Mutating a minibinder against isopentenyl-diphosphate delta-isomerase

Isopentenyl-diphosphate delta-isomerase interconverts the two five-carbon building blocks of isoprenoids. The site studied here lay where a helical stretch of the enzyme met some of its strands and loops, and it mixed aromatic side chains with charged ones.

Target sequence, possibly a single domain: MLYSEHVVLVDEQDNILGIEDKLKAHNSNTPLHRGFSVFLFNSKKEFLIQKRSLLKKTWGGFWSNSFCGHPQINETYEQAVYRHAKFELGLVNLQEVYFIANYRYKFAINNIVENEICPIYLALSDDIIKINEQEVAEVKLFKWQGFKLYIEEYSENFSPWCKEELKILENNEIFKKFMDSSL

Starting binder, 64 residues: MPLRVEIVIRYDDGKYYIFVIEYFIDNDDDIKLIDVYTELSEREMERTVEEVKREYPDAEVIYR

Here is the predicted structure of the unmutated complex.
Amino acid sequence: MLYSEHVVLVDEQDNILGIEDKLKAHNSNTPLHRGFSVFLFNSKKEFLIQKRSLLKKTWGGFWSNSFCGHPQINETYEQAVYRHAKFELGLVNLQEVYFIANYRYKFAINNIVENEICPIYLALSDDIIKINEQEVAEVKLFKWQGFKLYIEEYSENFSPWCKEELKILENNEIFKKFMDSSL
Amino acid sequence: MPLRVEIVIRYDDGKYYIFVIEYFIDNDDDIKLIDVYTELSEREMERTVEEVKREYPDAEVIYR
């Protein structure tokens, strides 16, 4: 909370090495840093996807999972999840937050690299969504099977981590139980 | 630039899904998802296609 617009640099074992300005860090040689990804559902088991703002340095205008972000130096991953839920989507409450799996990725677009240790979370909220247009261009809700068919049909319009994370999520027991339960 | 609307229909496990897509004919990388309809019966799917075509008379209907 004392810092803004930075990323936390880490080694492959998630040991903290320092911090770097967010914009400066993201270039053709982006150092490994902390991120996270959230797959957000409401109590009707509708999945939220976001279209990233065109102002985003990487994958602007692409569809992606509900939201992602970068933890700050004095923040846990879960604290960053709550902060970004509010910052990007105006969500005051996350009724449930579950860690799903560790994930690590490195992707490039237009000579800009994303390079993250990026744990995956499942979240539940019934709050009214109020997008931050600086971060989020658009959101849509899908029944899960509808989302799977949509991303299959238009896979080139989705962030690459969303596609990989989807496979991890679907094979995870916490997610399977979540989708099988009555809410 | 001319805009094109497509009504994309998928069938999966007894249910129909409709994606209503808008894009420029010269730029198929910049698509817009206008609407999505999920878990429709055949009758609901047919009705939905008719409704969307009233708003977008030139929409192409595509079965995938």
């Amino acid at each position: 909370m004392l810092y803004s617009e930075h990323v936390v640099l880490v080694d492959e074992q998630d040991n903290i090495l320092g911090i770097e300005d967010k914009l400066k860090a993201h270039n053709s040689n982006t150092p490994l840093h902390r991120g996270f990804s959230v797959f957000l559902f409401n109590s009707k088991k509708e999945f939220l996807i976001q279209k990233r703002s065109l102002l985003k340095k990487t994958w602007g205008g692409f569809w992606s999972n509900s939201f992602c972000g970068h933890p700050q130096i004095n923040e846990t991953y879960e604290q960053a999840v709550y902060r970004h839920a509010k910052f990007e989507l105006g969500l005051v409450n996350l009724q449930e937050v579950y860690f799903i799996a560790n994930y690590r990725y490195k992707f490039a677009i237009n000579n800009i690299v994303e390079n993250e240790i990026c744990p995956i979370y499942l979240a539940l909220s019934d709050d009214i969504i109020k997008i931050n247009e600086q971060e989020v261009a658009e959101v849509k809700l899908f029944k899960w099977q509808g989302f799977k068919l949509y991303i299959e049909e238009y896979s080139e319009n989705f962030s690459p981590w969303c596609k990989e994370e989807l496979k991890i999520l679907e094979n995870n027991e916490i997610f399977k139980k979540f989708m099988d339960s009555s809410l | 630039m001319p805009l094109r609307v497509e009504i994309v229909i998928r069938y999966d496990d007894g249910k129909y899904y409709i994606f209503v897509i808008e894009y420029f004919i010269d730029n198929d990388d910049d698509i817009k998802l206008i609407d999505v309809y999920t878990e429709l019966s055949e009758r609901e799917m047919e009705r939905t296609v008719e409704e969307v075509k009233r708003e977008y008379p030139d929409a192409e209907v595509i079965y995938r």

The binder faced the target with three strands and a loop. Each mutant was compared with the parent, meaning the best design up to that point. All structures were models, and every gain, loss or tie in binding was computed rather than measured.

The first mutant combined Y17H and F19V, and computed binding went down sharply. Both positions sat on the binder's second strand, where Tyr17 had rested against the target's Gln145, Gly146 and Leu149, and Phe19 against Leu149 and Tyr150. The mutant could not be placed reliably on the target. Smaller side chains probably covered this helical surface poorly, though the two mutations could not be judged separately. Neither was kept.

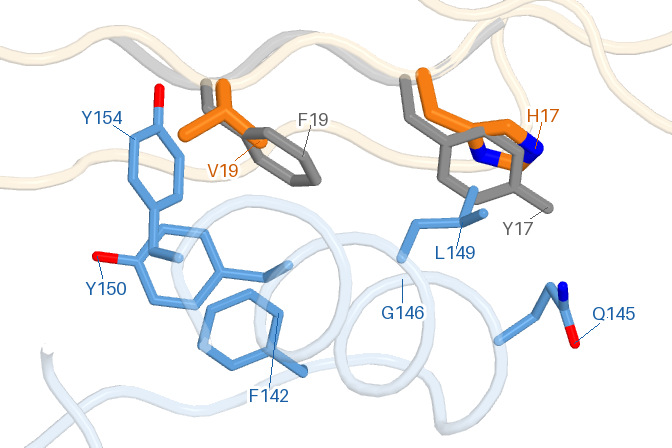
Y17H and F19V overlaid on the parent's pose near Gly146, Leu149 and Tyr150, with old side chains in gray, new ones in orange and target residues in blue. The close-ups each come from a single predicted structure, whose polar contacts are dashed; the text goes by what most predictions agree on, which may be fewer bonds.

E39D, on the third strand, left computed binding about level. The binder's Glu39 had leaned on the target's Lys143, and the shorter Asp39 formed a salt bridge with that lysine. Either acid seemed a suitable partner for its positive charge, and the parent stayed as it was.

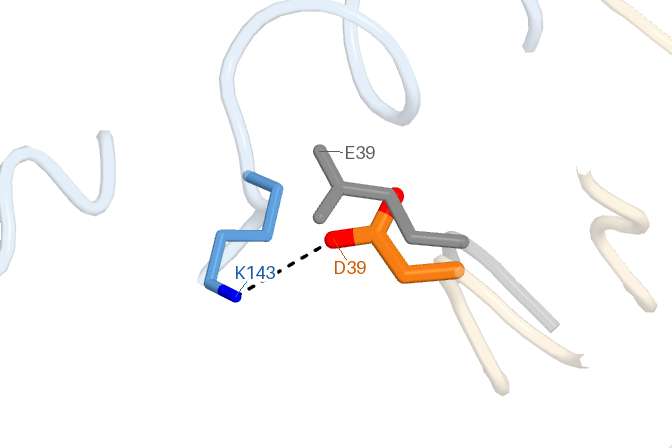
E39D beside the target's Lys143.

With D12F, the design came out far behind in the prediction. Asp12, on the binder's first strand, had hydrogen-bonded to the target's Gln145 and touched Leu149. No dependable binding arrangement emerged with phenylalanine, so the cause was uncertain, but the ring may have been too bulky for the spot. Asp12 was retained.

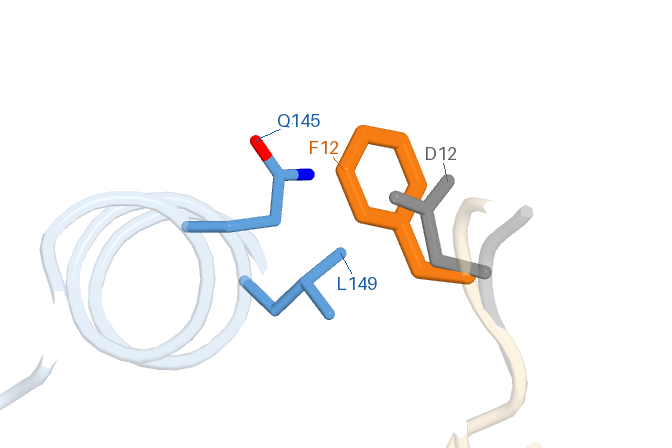
D12F overlaid on the parent's pose near the target's Gln145 and Leu149.

Pairing Y17H with I31V sent computed binding steeply down. Tyr17 had covered the target's helix around Gly146, while Ile31, in the binder's loop, had lain against the target's Tyr154 and Asn157 and made a backbone hydrogen bond to Lys51. The model gave no trustworthy placement, and the pair was discarded. Two mutants containing Y17H had now fared badly, which cast suspicion on the histidine without isolating it.

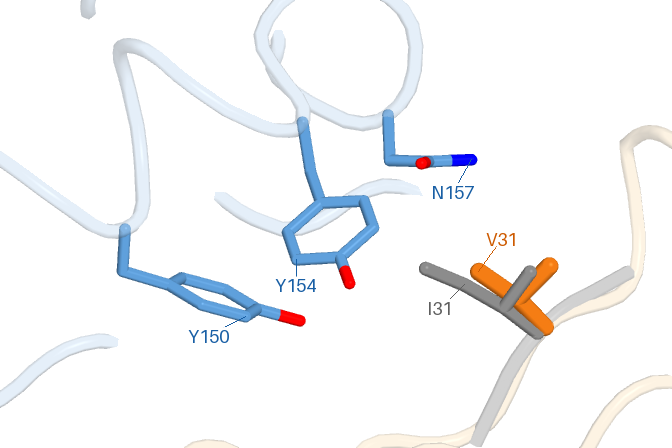
I31V overlaid on the parent's pose near the target's Tyr150, Tyr154 and Asn157.

A mutant carrying I21L and I34F fell far behind in the prediction. The binder's Ile21, on the second strand, had touched the target's Tyr154, and Ile34, on the third, had made a backbone hydrogen bond to Lys140. The mutant's position on the target was unresolved. Both mutations removed a beta-branched residue, a type that suits strands, but the contacts could not say which mattered. Both isoleucines stayed.

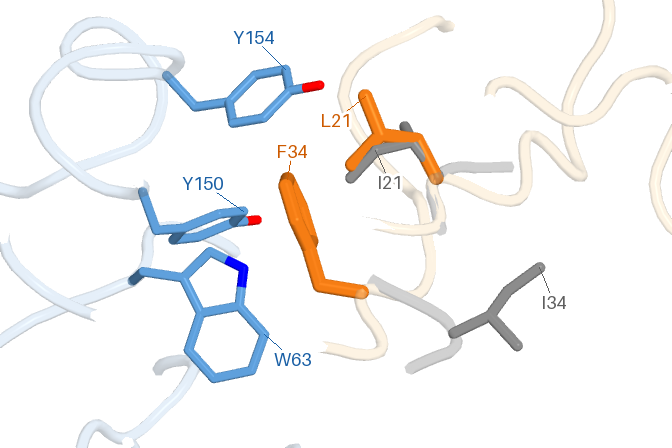
I21L and I34F overlaid on the parent's pose near the target's Trp63, Tyr150 and Tyr154.

Computed binding went down a long way with R10P. From the binder's first strand, Arg10 had lain along the target's Leu149 and formed salt bridges with Glu152 and Glu153. Proline has no charge to offer those acids and lacks the backbone NH used in strand pairing. Either loss could explain why no convincing complex was found, and the arginine remained.

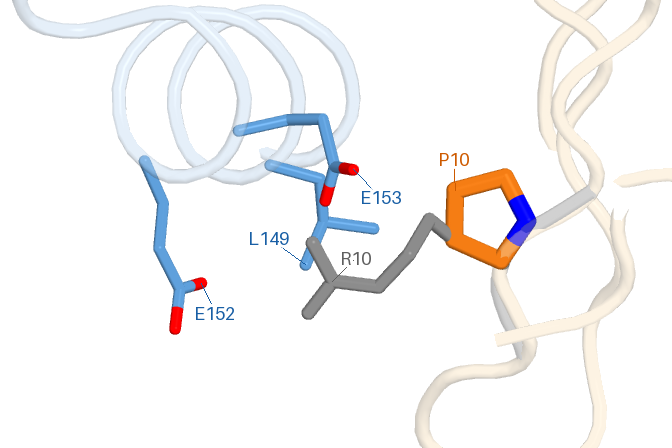
R10P overlaid on the parent's pose near the target's Leu149, Glu152 and Glu153.

F19Y came out behind in the prediction. The binder's Phe19 had sat on the target's Leu149 and Tyr150, and the tyrosine version could not be positioned with any certainty. The only addition was a hydroxyl group, which may have lacked room or a hydrogen-bonding partner on this greasy patch. The parent kept its phenylalanine.

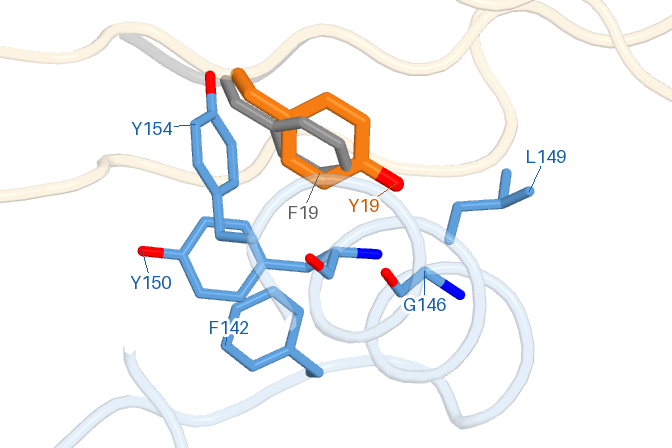
F19Y overlaid on the parent's pose near the target's Phe142, Leu149, Tyr150 and Tyr154.

With T38E, computed binding went up sharply. Thr38, on the binder's third strand, had only grazed the target's Lys143 and Gly146. Glu38 lay against Phe142 and Lys143 and hydrogen-bonded to the backbone of Lys143. Its extra length apparently brought a carboxylate within reach of a backbone NH while its carbon atoms filled a gap. Elsewhere, the binder's Arg10 gained a hydrogen bond to the backbone of the target's Leu149, and Asp12 settled against Gln145. This mutant became the parent.

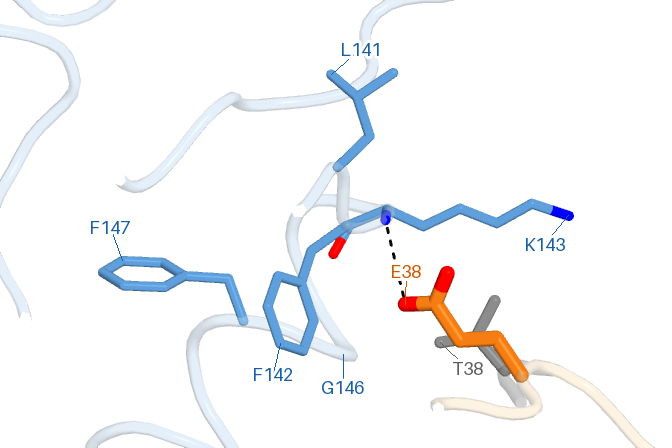
T38E beside the target's Phe142, Lys143 and Gly146.

I21V and D29S together came out ahead in the prediction. The binder's Val21 touched the target's Tyr154, as the isoleucine had. In the loop, Ser29 preserved the backbone hydrogen bond to the target's Asn157 and added a contact with Phe62, while the binder's Glu6 gained a hydrogen bond to Tyr154. In the starting design, Asp29 had sat close to the target's Glu156, so a neutral serine may have eased a repulsion. Neither mutation was tested alone, so the credit belonged to the pair, and both were carried into the new parent.

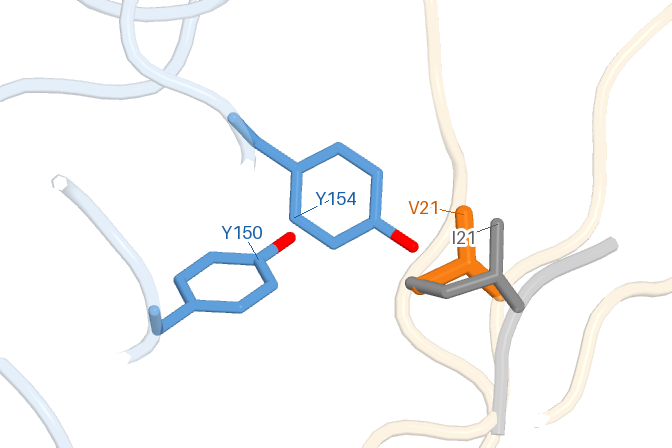
I21V beside the target's Tyr150 and Tyr154.

On its own, I31V brought computed binding down. In this parent, the binder's Ile31 touched the target's Trp63, Tyr154 and Asn157, and its backbone bonded to Lys51. Val31 held on to Tyr154 alone. The binder also lost the hydrogen bonds from Glu6 to Tyr154 and from Asp28 to Asn157, along with Leu33's contact with Trp63. Isoleucine's one extra carbon seemed to help seat the whole loop, and it was kept.

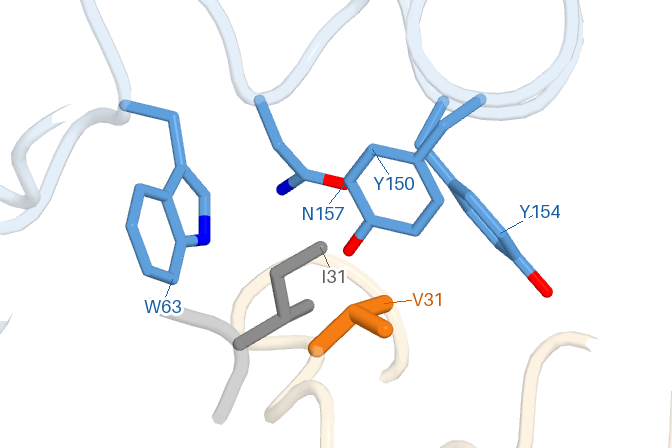
I31V among the target's Trp63, Tyr150, Tyr154 and Asn157.

The prediction put L33Y far behind the parent. Leu33, on the binder's third strand, had nestled among the target's Trp63, Lys140, Phe142 and Tyr150, whereas Tyr33 merely brushed Glu138. The neighboring Ile34 took over the contacts with Trp63 and Tyr150, suggesting that the strand had shifted because the pocket could not house a tyrosine. The binder's loop suffered too: Ser29 lost its bond to Asn157, Asp30 its salt bridge with Lys51, and Ile31 its contact with Trp63. The mutation was dropped.

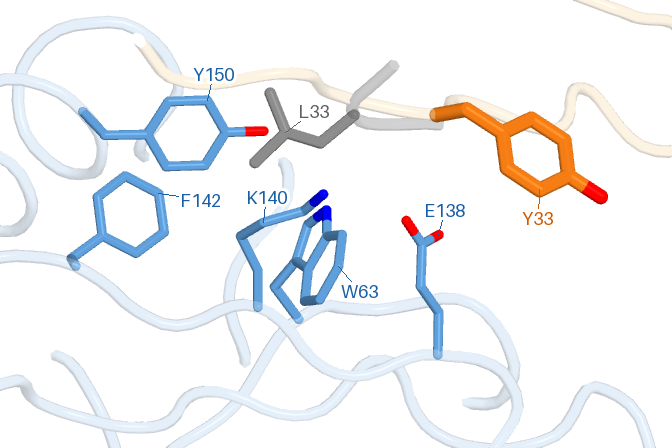
L33Y near the target's Trp63, Glu138, Lys140, Phe142 and Tyr150.

Computed binding went down when D28N was combined with I31V. In the binder's loop, Asp28 had made a backbone hydrogen bond to the target's Asn157, which Asn28 scarcely reached. Val31 touched Tyr154 and Asn157 but gave up Trp63 and the backbone bond to Lys51. Since I31V alone had also come out behind, the valine was a sufficient explanation. The parent was unchanged.

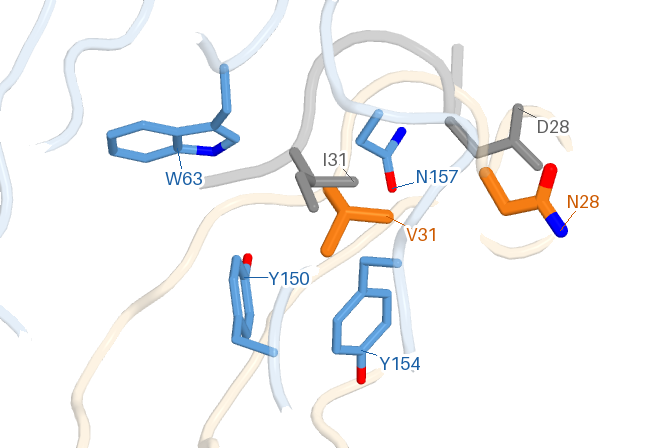
D28N and I31V with the target's Trp63, Tyr150, Tyr154 and Asn157.

D28N by itself finished about even in the prediction. The binder's Asn28 made the same backbone hydrogen bond to the target's Asn157 as the aspartate had. A bond through the main chain need not depend on side-chain charge, which probably explained the tolerance. The result pointed further toward I31V as the cause of the previous drop, and Asp28 stayed.

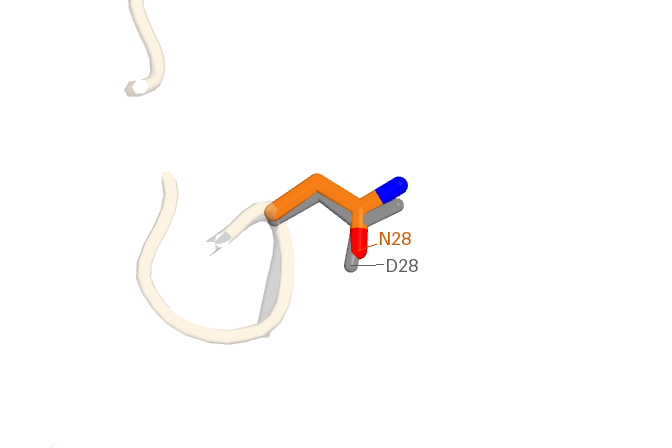
D28N, with no target residue close enough to be drawn.

Combining D28N with V36L drove computed binding far down. On the binder's third strand, Val36 had rested on the target's Lys140 and Phe142, but Leu36 touched only Phe142. Asn28 no longer held any lasting contact, the binder's Ile31 and Leu33 both came away from Trp63, and Glu6 lost its bond to Tyr154. As D28N alone had been tolerated, V36L was the likelier cause, perhaps because the longer leucine propped the strand away from the target. Neither mutation was adopted.

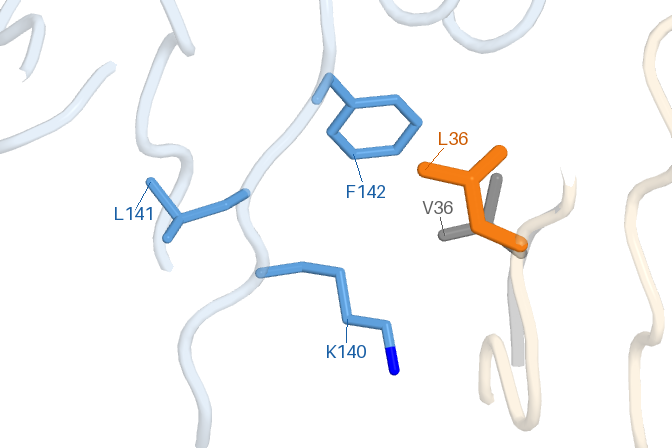
V36L beside the target's Lys140, Leu141 and Phe142.

D12A made little difference to computed binding. The binder's Asp12 had touched and hydrogen-bonded to the target's Gln145, while Ala12 gave up the bond and lay against Gln145 and Leu149. The hydrogen bond thus appeared dispensable, so the earlier drop with D12F more likely reflected bulk. The parent kept the aspartate.

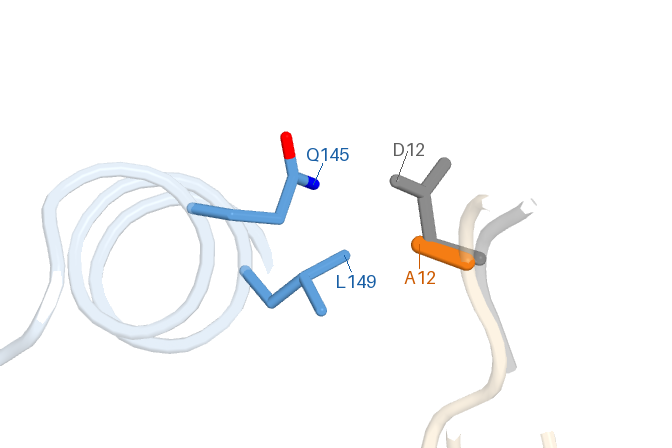
D12A beside the target's Gln145 and Leu149.

L33M came out behind in the prediction. The binder's Met33 touched the target's Trp63, Lys140, Phe142 and Tyr150, just as Leu33 had, so the contacts did not explain the result. A flexible, unbranched methionine may have filled the pocket less snugly. Leucine was retained.

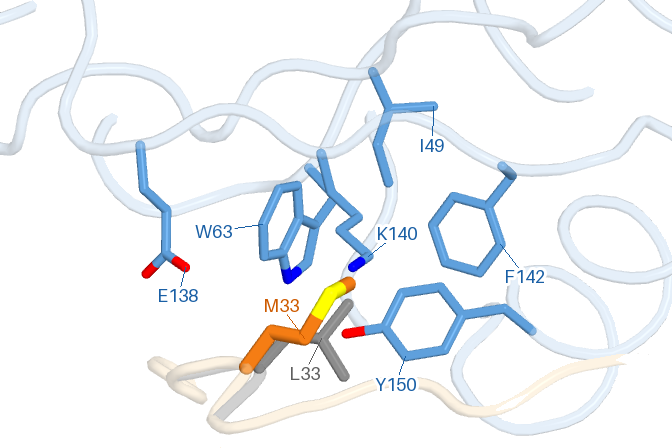
L33M among the target's Trp63, Lys140, Phe142 and Tyr150.

The best design overall carried I21V, D29S and T38E. It came out far ahead of the starting binder in the prediction, and its interface was modelled with confidence.

Final binder sequence: MPLRVEIVIRYDDGKYYIFVVEYFIDNDSDIKLIDVYEELSEREMERTVEEVKREYPDAEVIYR

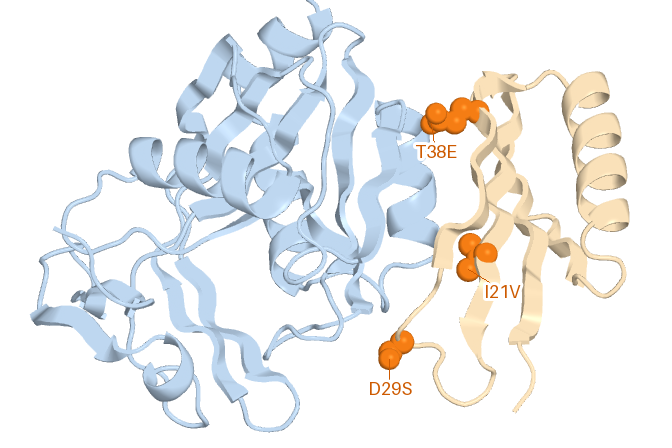
The final complex, with the target in pale blue, the binder in pale orange and the side chains that differ from the start as orange spheres.

For this target, the predictions favored closely fitted hydrophobic side chains at the center of the interface: the binder's Leu33 among the target's Trp63, Phe142 and Tyr150, Ile31 against Trp63 and Tyr154, and Phe19 on Leu149 and Tyr150. Val36 over Phe142 and Tyr17 over Gly146 also looked worth keeping, though they were changed only in double mutants. Around that core, the models preferred a glutamate at binder position 38 to reach the backbone of Lys143, and an arginine at 10 facing Glu152 and Glu153. Val21 and the small, neutral Ser29 were favored as a pair. There was more freedom at 39, which took either acid, at 28, which took aspartate or asparagine, and at 12, which took aspartate or alanine.

The predictions argued against proline at binder position 10, a bulky ring at 12, tyrosine at 19 or 33, methionine at 33, valine at 31 and probably leucine at 36. In the core, even one hydroxyl more or one carbon fewer was enough to bring computed binding down.